# Fitting a helical minibinder to a DUF5655 surface

How does a small helical protein cover an exposed tryptophan while satisfying the charged side chains and bare backbone groups around it? That is the problem posed by a patch of loops and strands on our target, a DUF5655 domain-containing protein from Salmonella enterica.

Here is the target: AVVENSPQHIIATGSVSNGKRHTRTQREQLSSASPALLSLYEQLKSYVLSLSDEVQFKELKLYDAFRLIRNFLCVAVYPVTDPHLRLWLKINPQHIQLEEGFSRDVTHIGHWGTGDVELIVRNEHDLDKAKLLIEKDRK

And here is our 85-residue starting binder: NEEDEEETEDLLSFLSAYGLSDIFKDIIKDYKKNPEKYRDLFDKFLDKMAELQEASGPGSNPSEMRKKAKKYFNEFLKEYEKIKQ

Predicted starting complex, target first:
Amino acid sequence: AVVENSPQHIIATGSVSNGKRHTRTQREQLSSASPALLSLYEQLKSYVLSLSDEVQFKELKLYDAFRLIRNFLCVAVYPVTDPHLRLWLKINPQHIQLEEGFSRDVTHIGHWGTGDVELIVRNEHDLDKAKLLIEKDRK
Amino acid sequence: NEEDEEETEDLLSFLSAYGLSDIFKDIIKDYKKNPEKYRDLFDKFLDKMAELQEASGPGSNPSEMRKKAKKYFNEFLKEYEKIKQ
């Protein structure tokens, strides 16, 4: 547990922002996540790690990555206005049926990590749908 | 180091979607040779791209996101040229 870091808990200490707080690390985003969103993230992480003992999890500044030899799934947590997980999968978008509001082709939209399909996961139902695509990504 | 390479690869991939990666590749070479000279510049640029990524979720206008990406990249180039001198 790394929650001994008290300064992150004291947001109202006048030092507010040094102007703008635009870039938050994934660890900062997670610290702002509701219990429900954090639970969703941990369920995703536990699921992906369970796919193989060889899956490596890497914490990066702006997203987290799951790797075998190379990244096969990346995830970023967005906890504020519209709480969700954003996943990027290495799947050909032409090989799946894209679902408005859940999955989209981001081949020509700038994004973190590797992968041409972006998923928006807001709840456990979305996570169940994501698991099906994650299984397909492995195959 | 490996984290710096990961961040530059992420920025390169991001910019490739907007056709801006070729110029950025040359700048990455300078960064790798002297990370301390360019780190603040790259950190600020990463901040701008992270802001753009958050704004580019579902329902966003891809044309607007492309325009913002080009604007931020041009601002980055101006600062890079000042530092390179």
């Amino acid at each position: 547990a790394v929650v001994e870091n008290s300064p992150q808990h004291i947001i109202a200490t006048g030092s507010v922002s040094n102007g703008k707080r635009h870039t938050r690390t994934q660890r900062e985003q997670l610290s702002s996540a509701s219990p429900a969103l954090l639970s969703l993230y941990e369920q995703l992480k536990s699921y992906v790690l369970s796919l193989s003992d060889e899956v490596q999890f890497k914490e990066l500044k702006l997203y987290d990555a799951f790797r075998l030899i190379r990244n096969f799934l990346c995830v970023a947590v967005y906890p504020v206005t519209d709480p969700h997980l954003r996943l990027w999968l290495k799947i050909n978008p032409q090989h799946i049926q894209l679902e408005e509001g859940f999955s989209r082709d981001v081949t020509h939209i700038g994004h973190w990590g590797t992968g041409d399909v972006e998923l928006i996961v807001r709840n456990e139902h979305d996570l169940d749908k994501a698991k099906l695509l994650i299984e397909k990504d492995r195959k | 180091n490996e984290e710096d390479e990961e961040e530059t690869e992420d920025l390169l991939s991001f910019l490739s979607a907007y056709g801006l990666s070729d110029i950025f590749k040359d700048i990455i070479k300078d960064y790798k040779k002297n990370p301390e000279k360019y780190r603040d510049l790259f950190d600020k640029f990463l901040d701008k791209m992270a802001e753009l990524q958050e704004a580019s979720g579902p329902g966003s206008n891809p044309s607007e996101m492309r325009k913002k990406a080009k604007k931020y990249f041009n601002e980055f180039l101006k600062e890079y040229e000042k530092i390179k001198q």

All the structures and binding outcomes we discuss come from computation, and none has been measured. Each mutant is made from, and compared with, the best design so far, which we call the parent sequence.

## Helix 3 and the target's strands

We begin with L11S and Q53E. Binder L11 rests on target W112, while binder Q53 lies against target H111 and W112 and hydrogen-bonds through its backbone to R86. Under these changes, the interface is predicted to become weaker. E53 gains a salt bridge to target R86 and a hydrogen bond to Y78, but sits near the negative E118, and S11 loses its contact. Repulsion or lost packing may outweigh the gains.

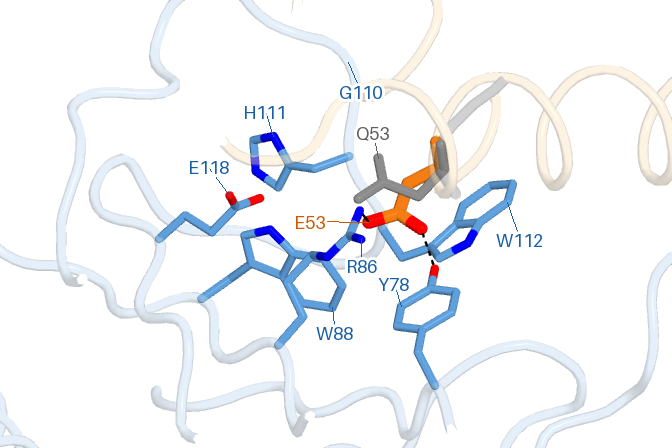
Q53E, with the old side chain gray, the new one orange, and target residues including Y78, R86 and E118 blue. The close-ups each come from a single predicted structure, whose polar contacts are dashed; a bond that most other predictions lack is treated as absent in the text.

Next, Q53R replaces the same glutamine, and E51V a residue with no steady partner. The complex is likely far looser than with the parent sequence, and no reliable binding arrangement emerges. Arginine may be unwelcome beside target R86.

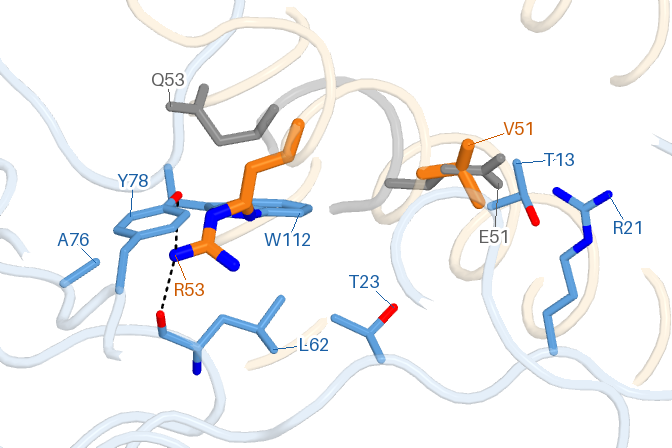
Q53R and E51V, with target T23, Y78 and W112.

## Around the tryptophan loop

Now take F14R and G57K. Binder F14 covers target G110, H111 and W112, while binder G57 grazes target R86 and R104. Once these are introduced, the design is expected to become a much weaker binder. Its placement is uncertain, but trading an aromatic ring for a charge plausibly spoils the packing.

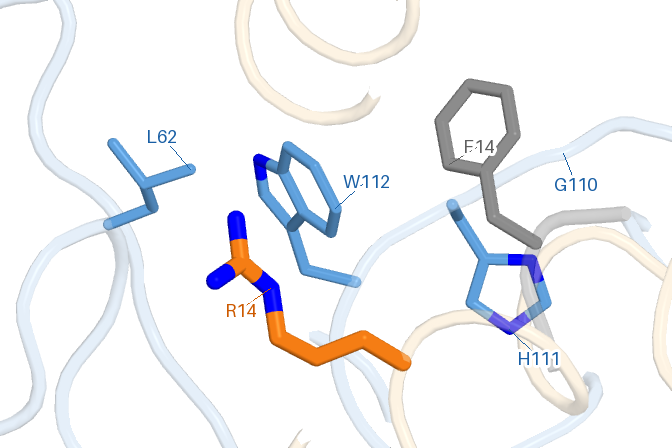
F14R laid onto the parent's pose, with target G110, H111 and W112.

F14H, Y18L, L46S and E51Q come together. Alongside F14, binder Y18 meets target I109 and G110, and binder L46 meets target K61, L62 and W112. The bottom line is poorer predicted binding. We have no trustworthy structure, though thinning this nonpolar surface is a reasonable suspect.

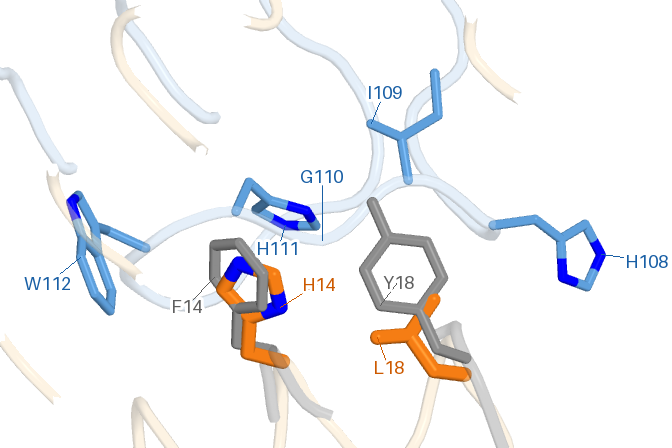
F14H and Y18L laid onto the parent's pose, with target H108 through W112.

What about S13N and K48Q? Binder S13 brushes target G113, and binder K48 sits near the like-charged target K20. This variant is predicted to bind better, and becomes the parent sequence. N13 only skims the loop, Q48 has no steady contact, and binder D43 gains a salt bridge to target R21. Relief of repulsion may contribute.

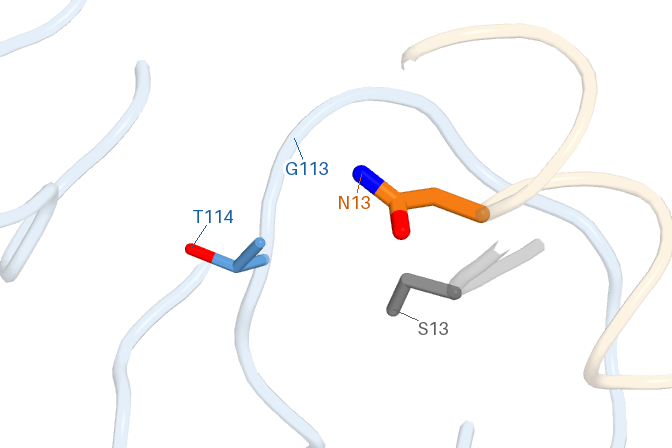
S13N, with target G113 and T114.

Consider L46I, D47Y and A50W. The old residues respectively touch target L62, touch R21, and graze T23 and W112. Predicted affinity is neither raised nor lowered, so the parent sequence stays. The binder shifts, with I46 on target W112 and both new rings around T23, but the salt bridge to R21 disappears. Gains and losses perhaps cancel.

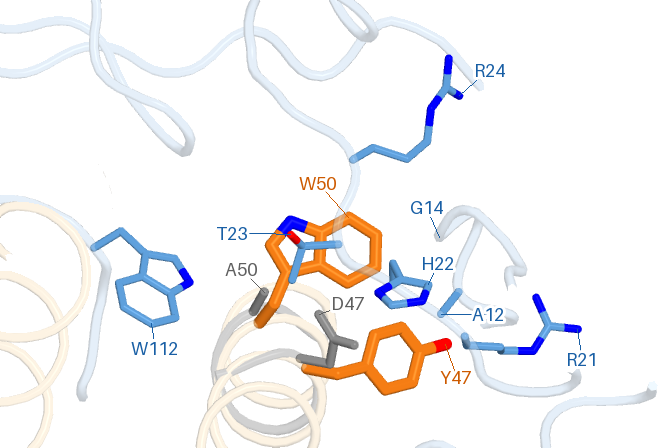
D47Y and A50W, with target R21, H22, T23 and W112.

We turn to A17G, F45L and P58R. Binder A17 touches target H108 and I109, binder P58 touches target I120, and F45 has no steady partner. Under these changes, the modelled interface becomes stronger, and we carry all three forward. G17 makes a backbone-to-backbone hydrogen bond with target I109, possibly because glycine allows a closer approach. R58 lands near target R86, a like-charge pairing that hardly explains a gain.

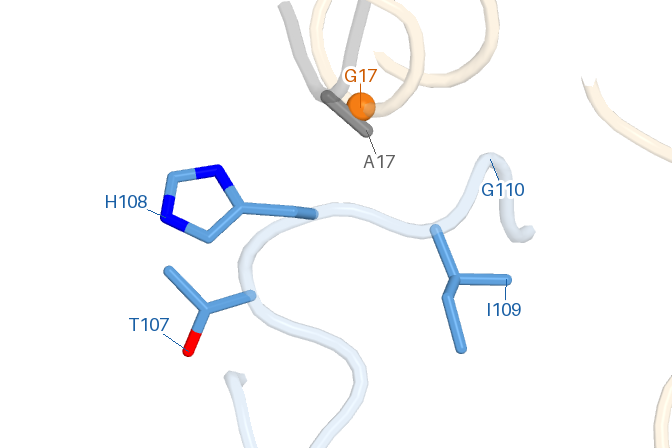
A17G, with target H108, I109 and G110.

G17V replaces that glycine, and E54I a glutamate lying on target Y78. The complex is likely much looser than with the parent sequence. No dependable arrangement is found; branched valine may crowd the target's backbone.

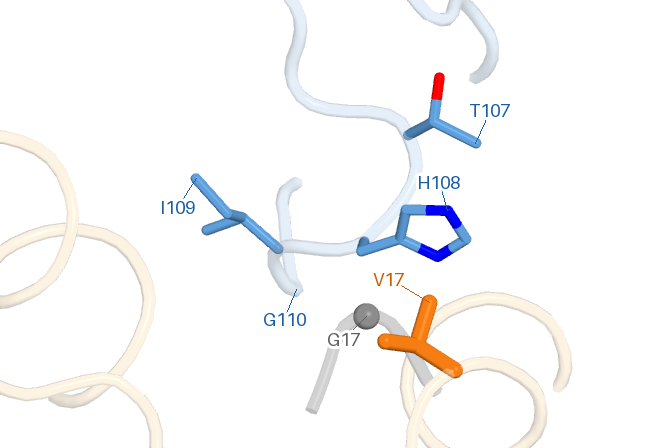
G17V, with target T107 through G110.

## The polar rim and neighboring loops

Now come E6F, D47L, S56Q and R58T. Binder E6 pairs with target K58, D47 hydrogen-bonds to target T23, S56 to target R86 and R104, and R58 lies near target R86. Once these are introduced, we expect a far weaker binder. F6 and L47 find packing, Q56 bonds to target R104 and G110, and T58 grazes target D82. These may be poor compensation for the lost salt bridge and original hydrogen bonds.

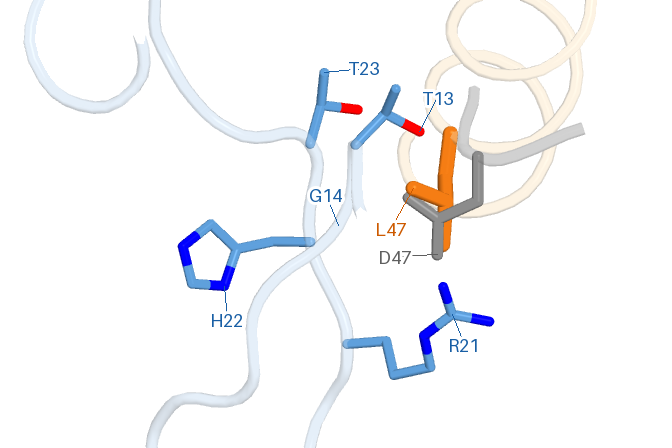
D47L, with target R21, H22 and T23.

Take D10W, F14N and R66V. Binder D10 touches target L62 and W112 and hydrogen-bonds to Y63; binder F14 covers the tryptophan loop, and R66 bonds to target H108's backbone. The bottom line is much poorer predicted binding, with no credible placement. Losing the F14 ring is again a candidate cause, as is bulk at position 10.

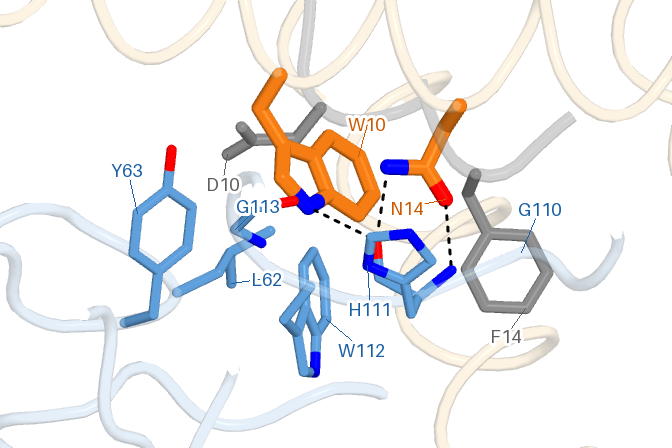
D10W and F14N, with target Y63, H111 and W112.

With Y18F and D43K, we change a tyrosine on target I109 and G110 and an aspartate just reaching target K20. This variant is computed to bind far worse, and its contacts are unresolved. Lysine could repel target K20 and R21, or the tyrosine hydroxyl could matter.

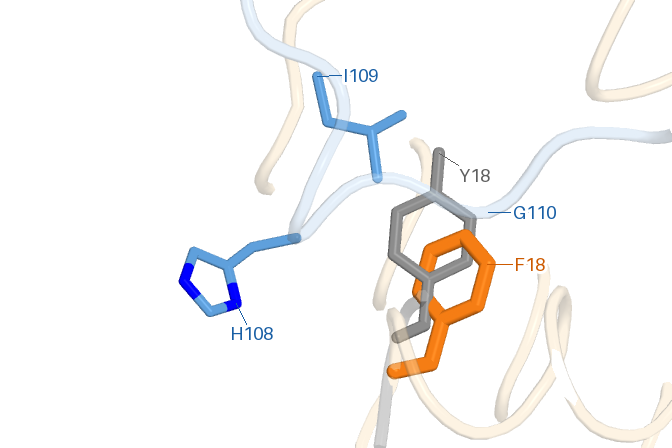
Y18F, with target H108, I109 and G110.

Consider D10R, R39E, G57A and R58K. Binder D10 bonds to target Y63, R39 has no steady partner, G57 skims target R104 and I120, and R58 neighbors target R86. Relative to the parent sequence, predicted affinity is sharply lowered. Without a reliable structure, we can only suspect that arginine is too large for position 10.

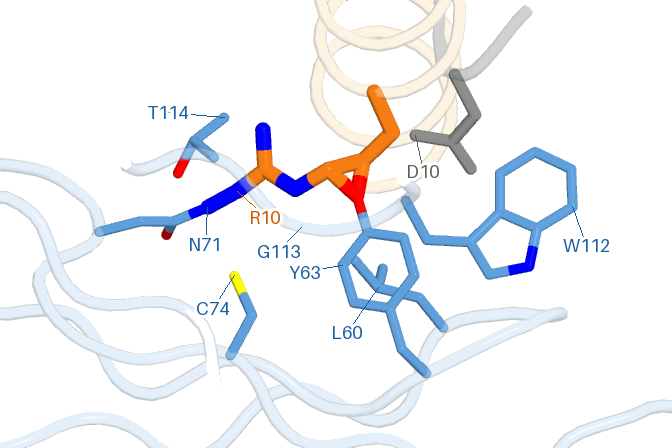
D10R, with target L60, Y63 and W112.

Next are E36Q, D43T and E54M. Binder E36 lacks a steady contact, D43 grazes target K20, and E54 rests on target Y78. Under these changes, the modelled interface becomes neither stronger nor weaker, and we keep the parent sequence. M54 still lies on target Y78, suggesting that a charge is dispensable here.

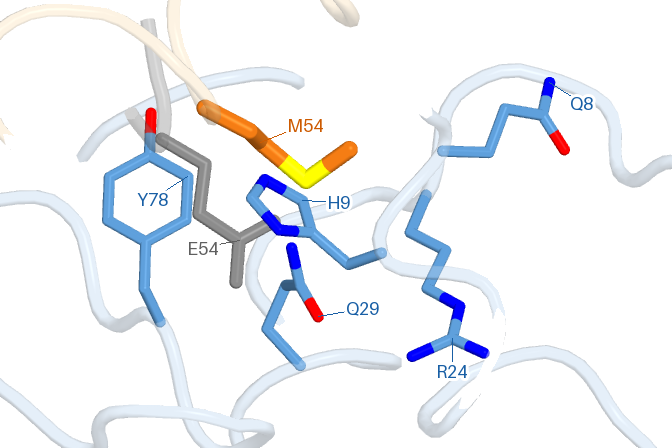
E54M, with target R24 and Y78.

Our next mutant carries G17A, D47A, S63E and K67R. Binder G17 bonds to target I109, D47 touches target H22 and bonds to T23, and the other two have no steady partners. The complex is likely looser than with the parent sequence. A17 settles on target H108 and I109, while A47 touches only target R21. Losing the bonds to T23 may be the cost.

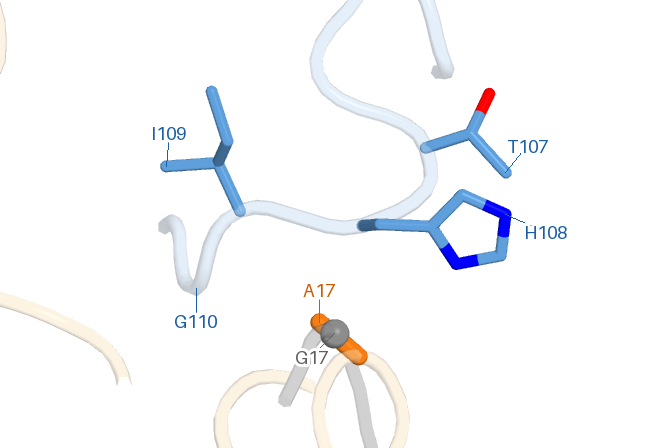
G17A, with target H108 and I109.

## Helix 1 and the loop after helix 3

Now G17A accompanies E6D, D10A and I28A. Binder G17, E6 and D10 engage target I109, K58 and Y63 respectively, while I28 makes no steady contact. Once these are introduced, the binder is predicted to become tighter, giving us a new parent sequence. D6 reaches target L60 and the K61 backbone, A10 rests on target W112, and A17 on target H108 and I109. Binder N13 and F14 gain hydrogen bonds to the tryptophan loop's backbone, and M49 meets target W112. A smaller residue 10 may let the helix seat better.

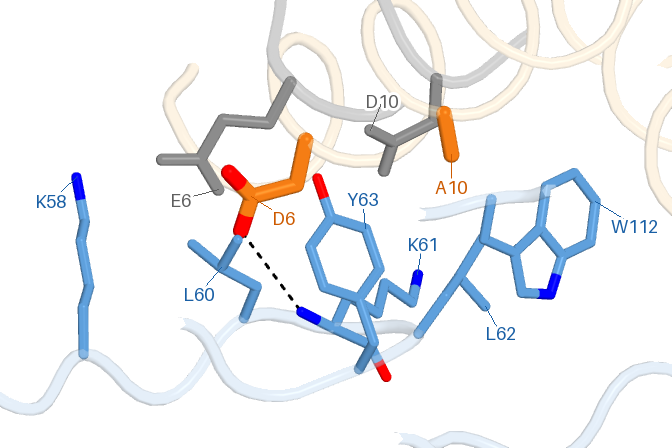
D10A and E6D, with target L60, K61, Y63 and W112.

Then we have Q53L, S56V and P62T. Binder Q53 touches target W88 and bonds to the W112 backbone, S56 bonds to target R86 and R104, and P62 touches target I109. The bottom line is far poorer computed binding. L53 and T62 still pack, but L53 lacks the bond to target W112, and V56 loses steady contact. These missing polar links probably matter.

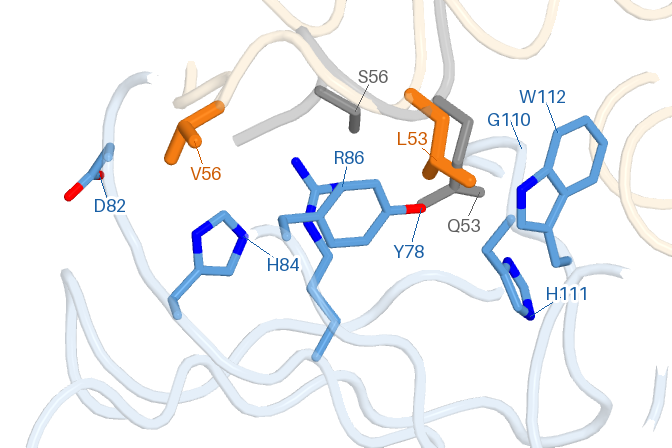
Q53L and S56V, with target R86, H111 and W112.

What of A10Q, N13L and S56W? Binder A10 touches target W112, N13 bonds to its backbone, and S56 holds target R86 and R104. This variant is predicted to bind much worse. The binder shifts: Q10 engages target L62 and Y63, while L13 and W56 make only glancing contact. Larger side chains may unseat it.

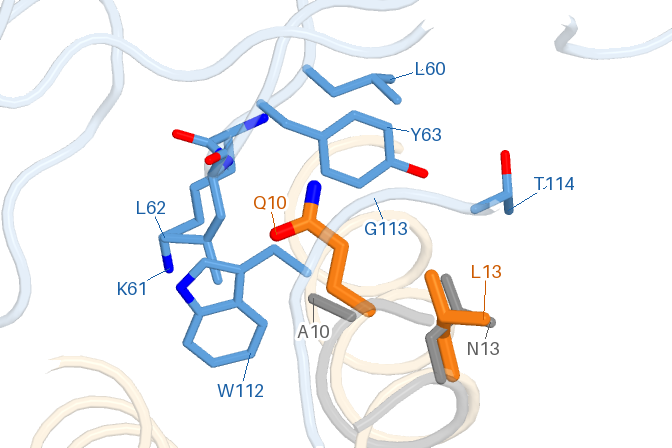
A10Q and N13L, with target L62, Y63 and W112.

## Beside target I109

Consider A17G and A50S. Binder A17 touches target H108 and I109, and binder A50 touches target T23 and W112. Predicted affinity is neither raised nor lowered, so the parent sequence stands. G17 bonds to target I109 and S50 to target T23, but binder P62 and M65 lose their packing, perhaps an even trade.

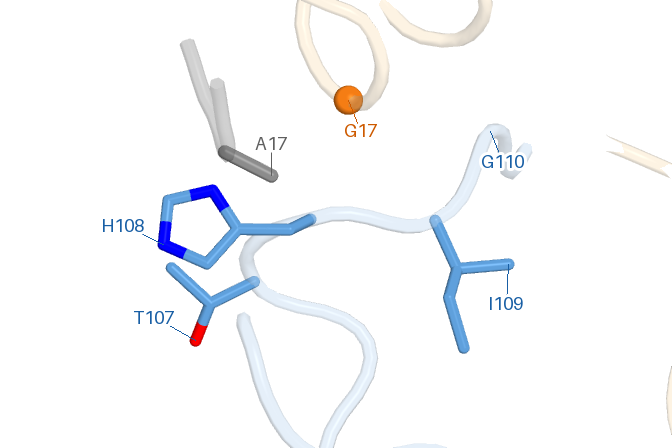
A17G, with target T107 through G110.

Now take A17F, P62K and M65N, all replacing residues that touch target I109. Under these changes, the interface is expected to become far weaker. F17 spreads over target I109 through H111 and K62 keeps contact, but N65 disengages and binder S56 loses its bond to target R86. Both added bulk and lost methionine packing could contribute.

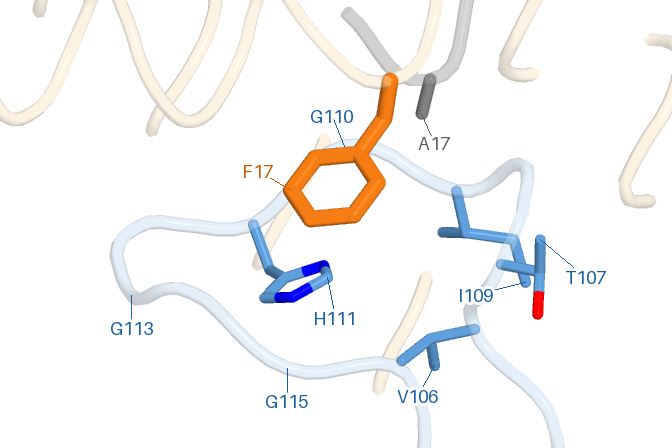
A17F, with target I109, G110 and H111.

## The whole interface

The best design is the mutant that introduces E6D, D10A, G17A and I28A. It inherits S13N, F45L, K48Q and P58R, and position 17 is back to its original alanine. It is predicted to bind far better than the start, with a confidently modelled interface.

Here is its sequence: NEEDEDETEALLNFLSAYGLSDIFKDIAKDYKKNPEKYRDLFDKLLDQMAELQEASGRGSNPSEMRKKAKKYFNEFLKEYEKIKQ

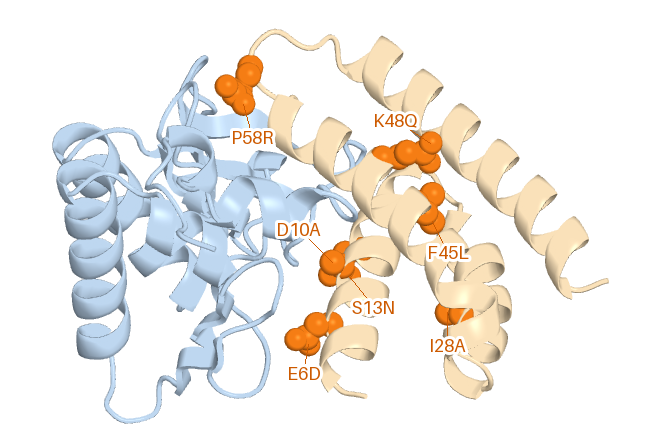
The final complex, with the target pale blue, the binder pale orange, and side chains that differ from the start as orange spheres.

So what does this target want? Every mutant combines changes, so our reading of any single position is an inference. The predictions favor covering the target's H108 to W112 loop with binder F14 and Y18, supported by nonpolar L46, M49 and M65. They favor small residues close to that loop: alanine at 10, and alanine or glycine at 17.

Around this core, they favor hydrogen bonds from binder N13 and Q53 to the target's W112 backbone, from D6 to the target's K61 backbone, from D47 to target T23, and from S56 to target R86 and R104. Position 54 appears to accept glutamate or methionine against target Y78.

They argue against bulk at binder positions 10, 17 and 56, polar replacements for F14, a charge or a purely nonpolar side chain at 53, and positive charge facing target K20 and R21.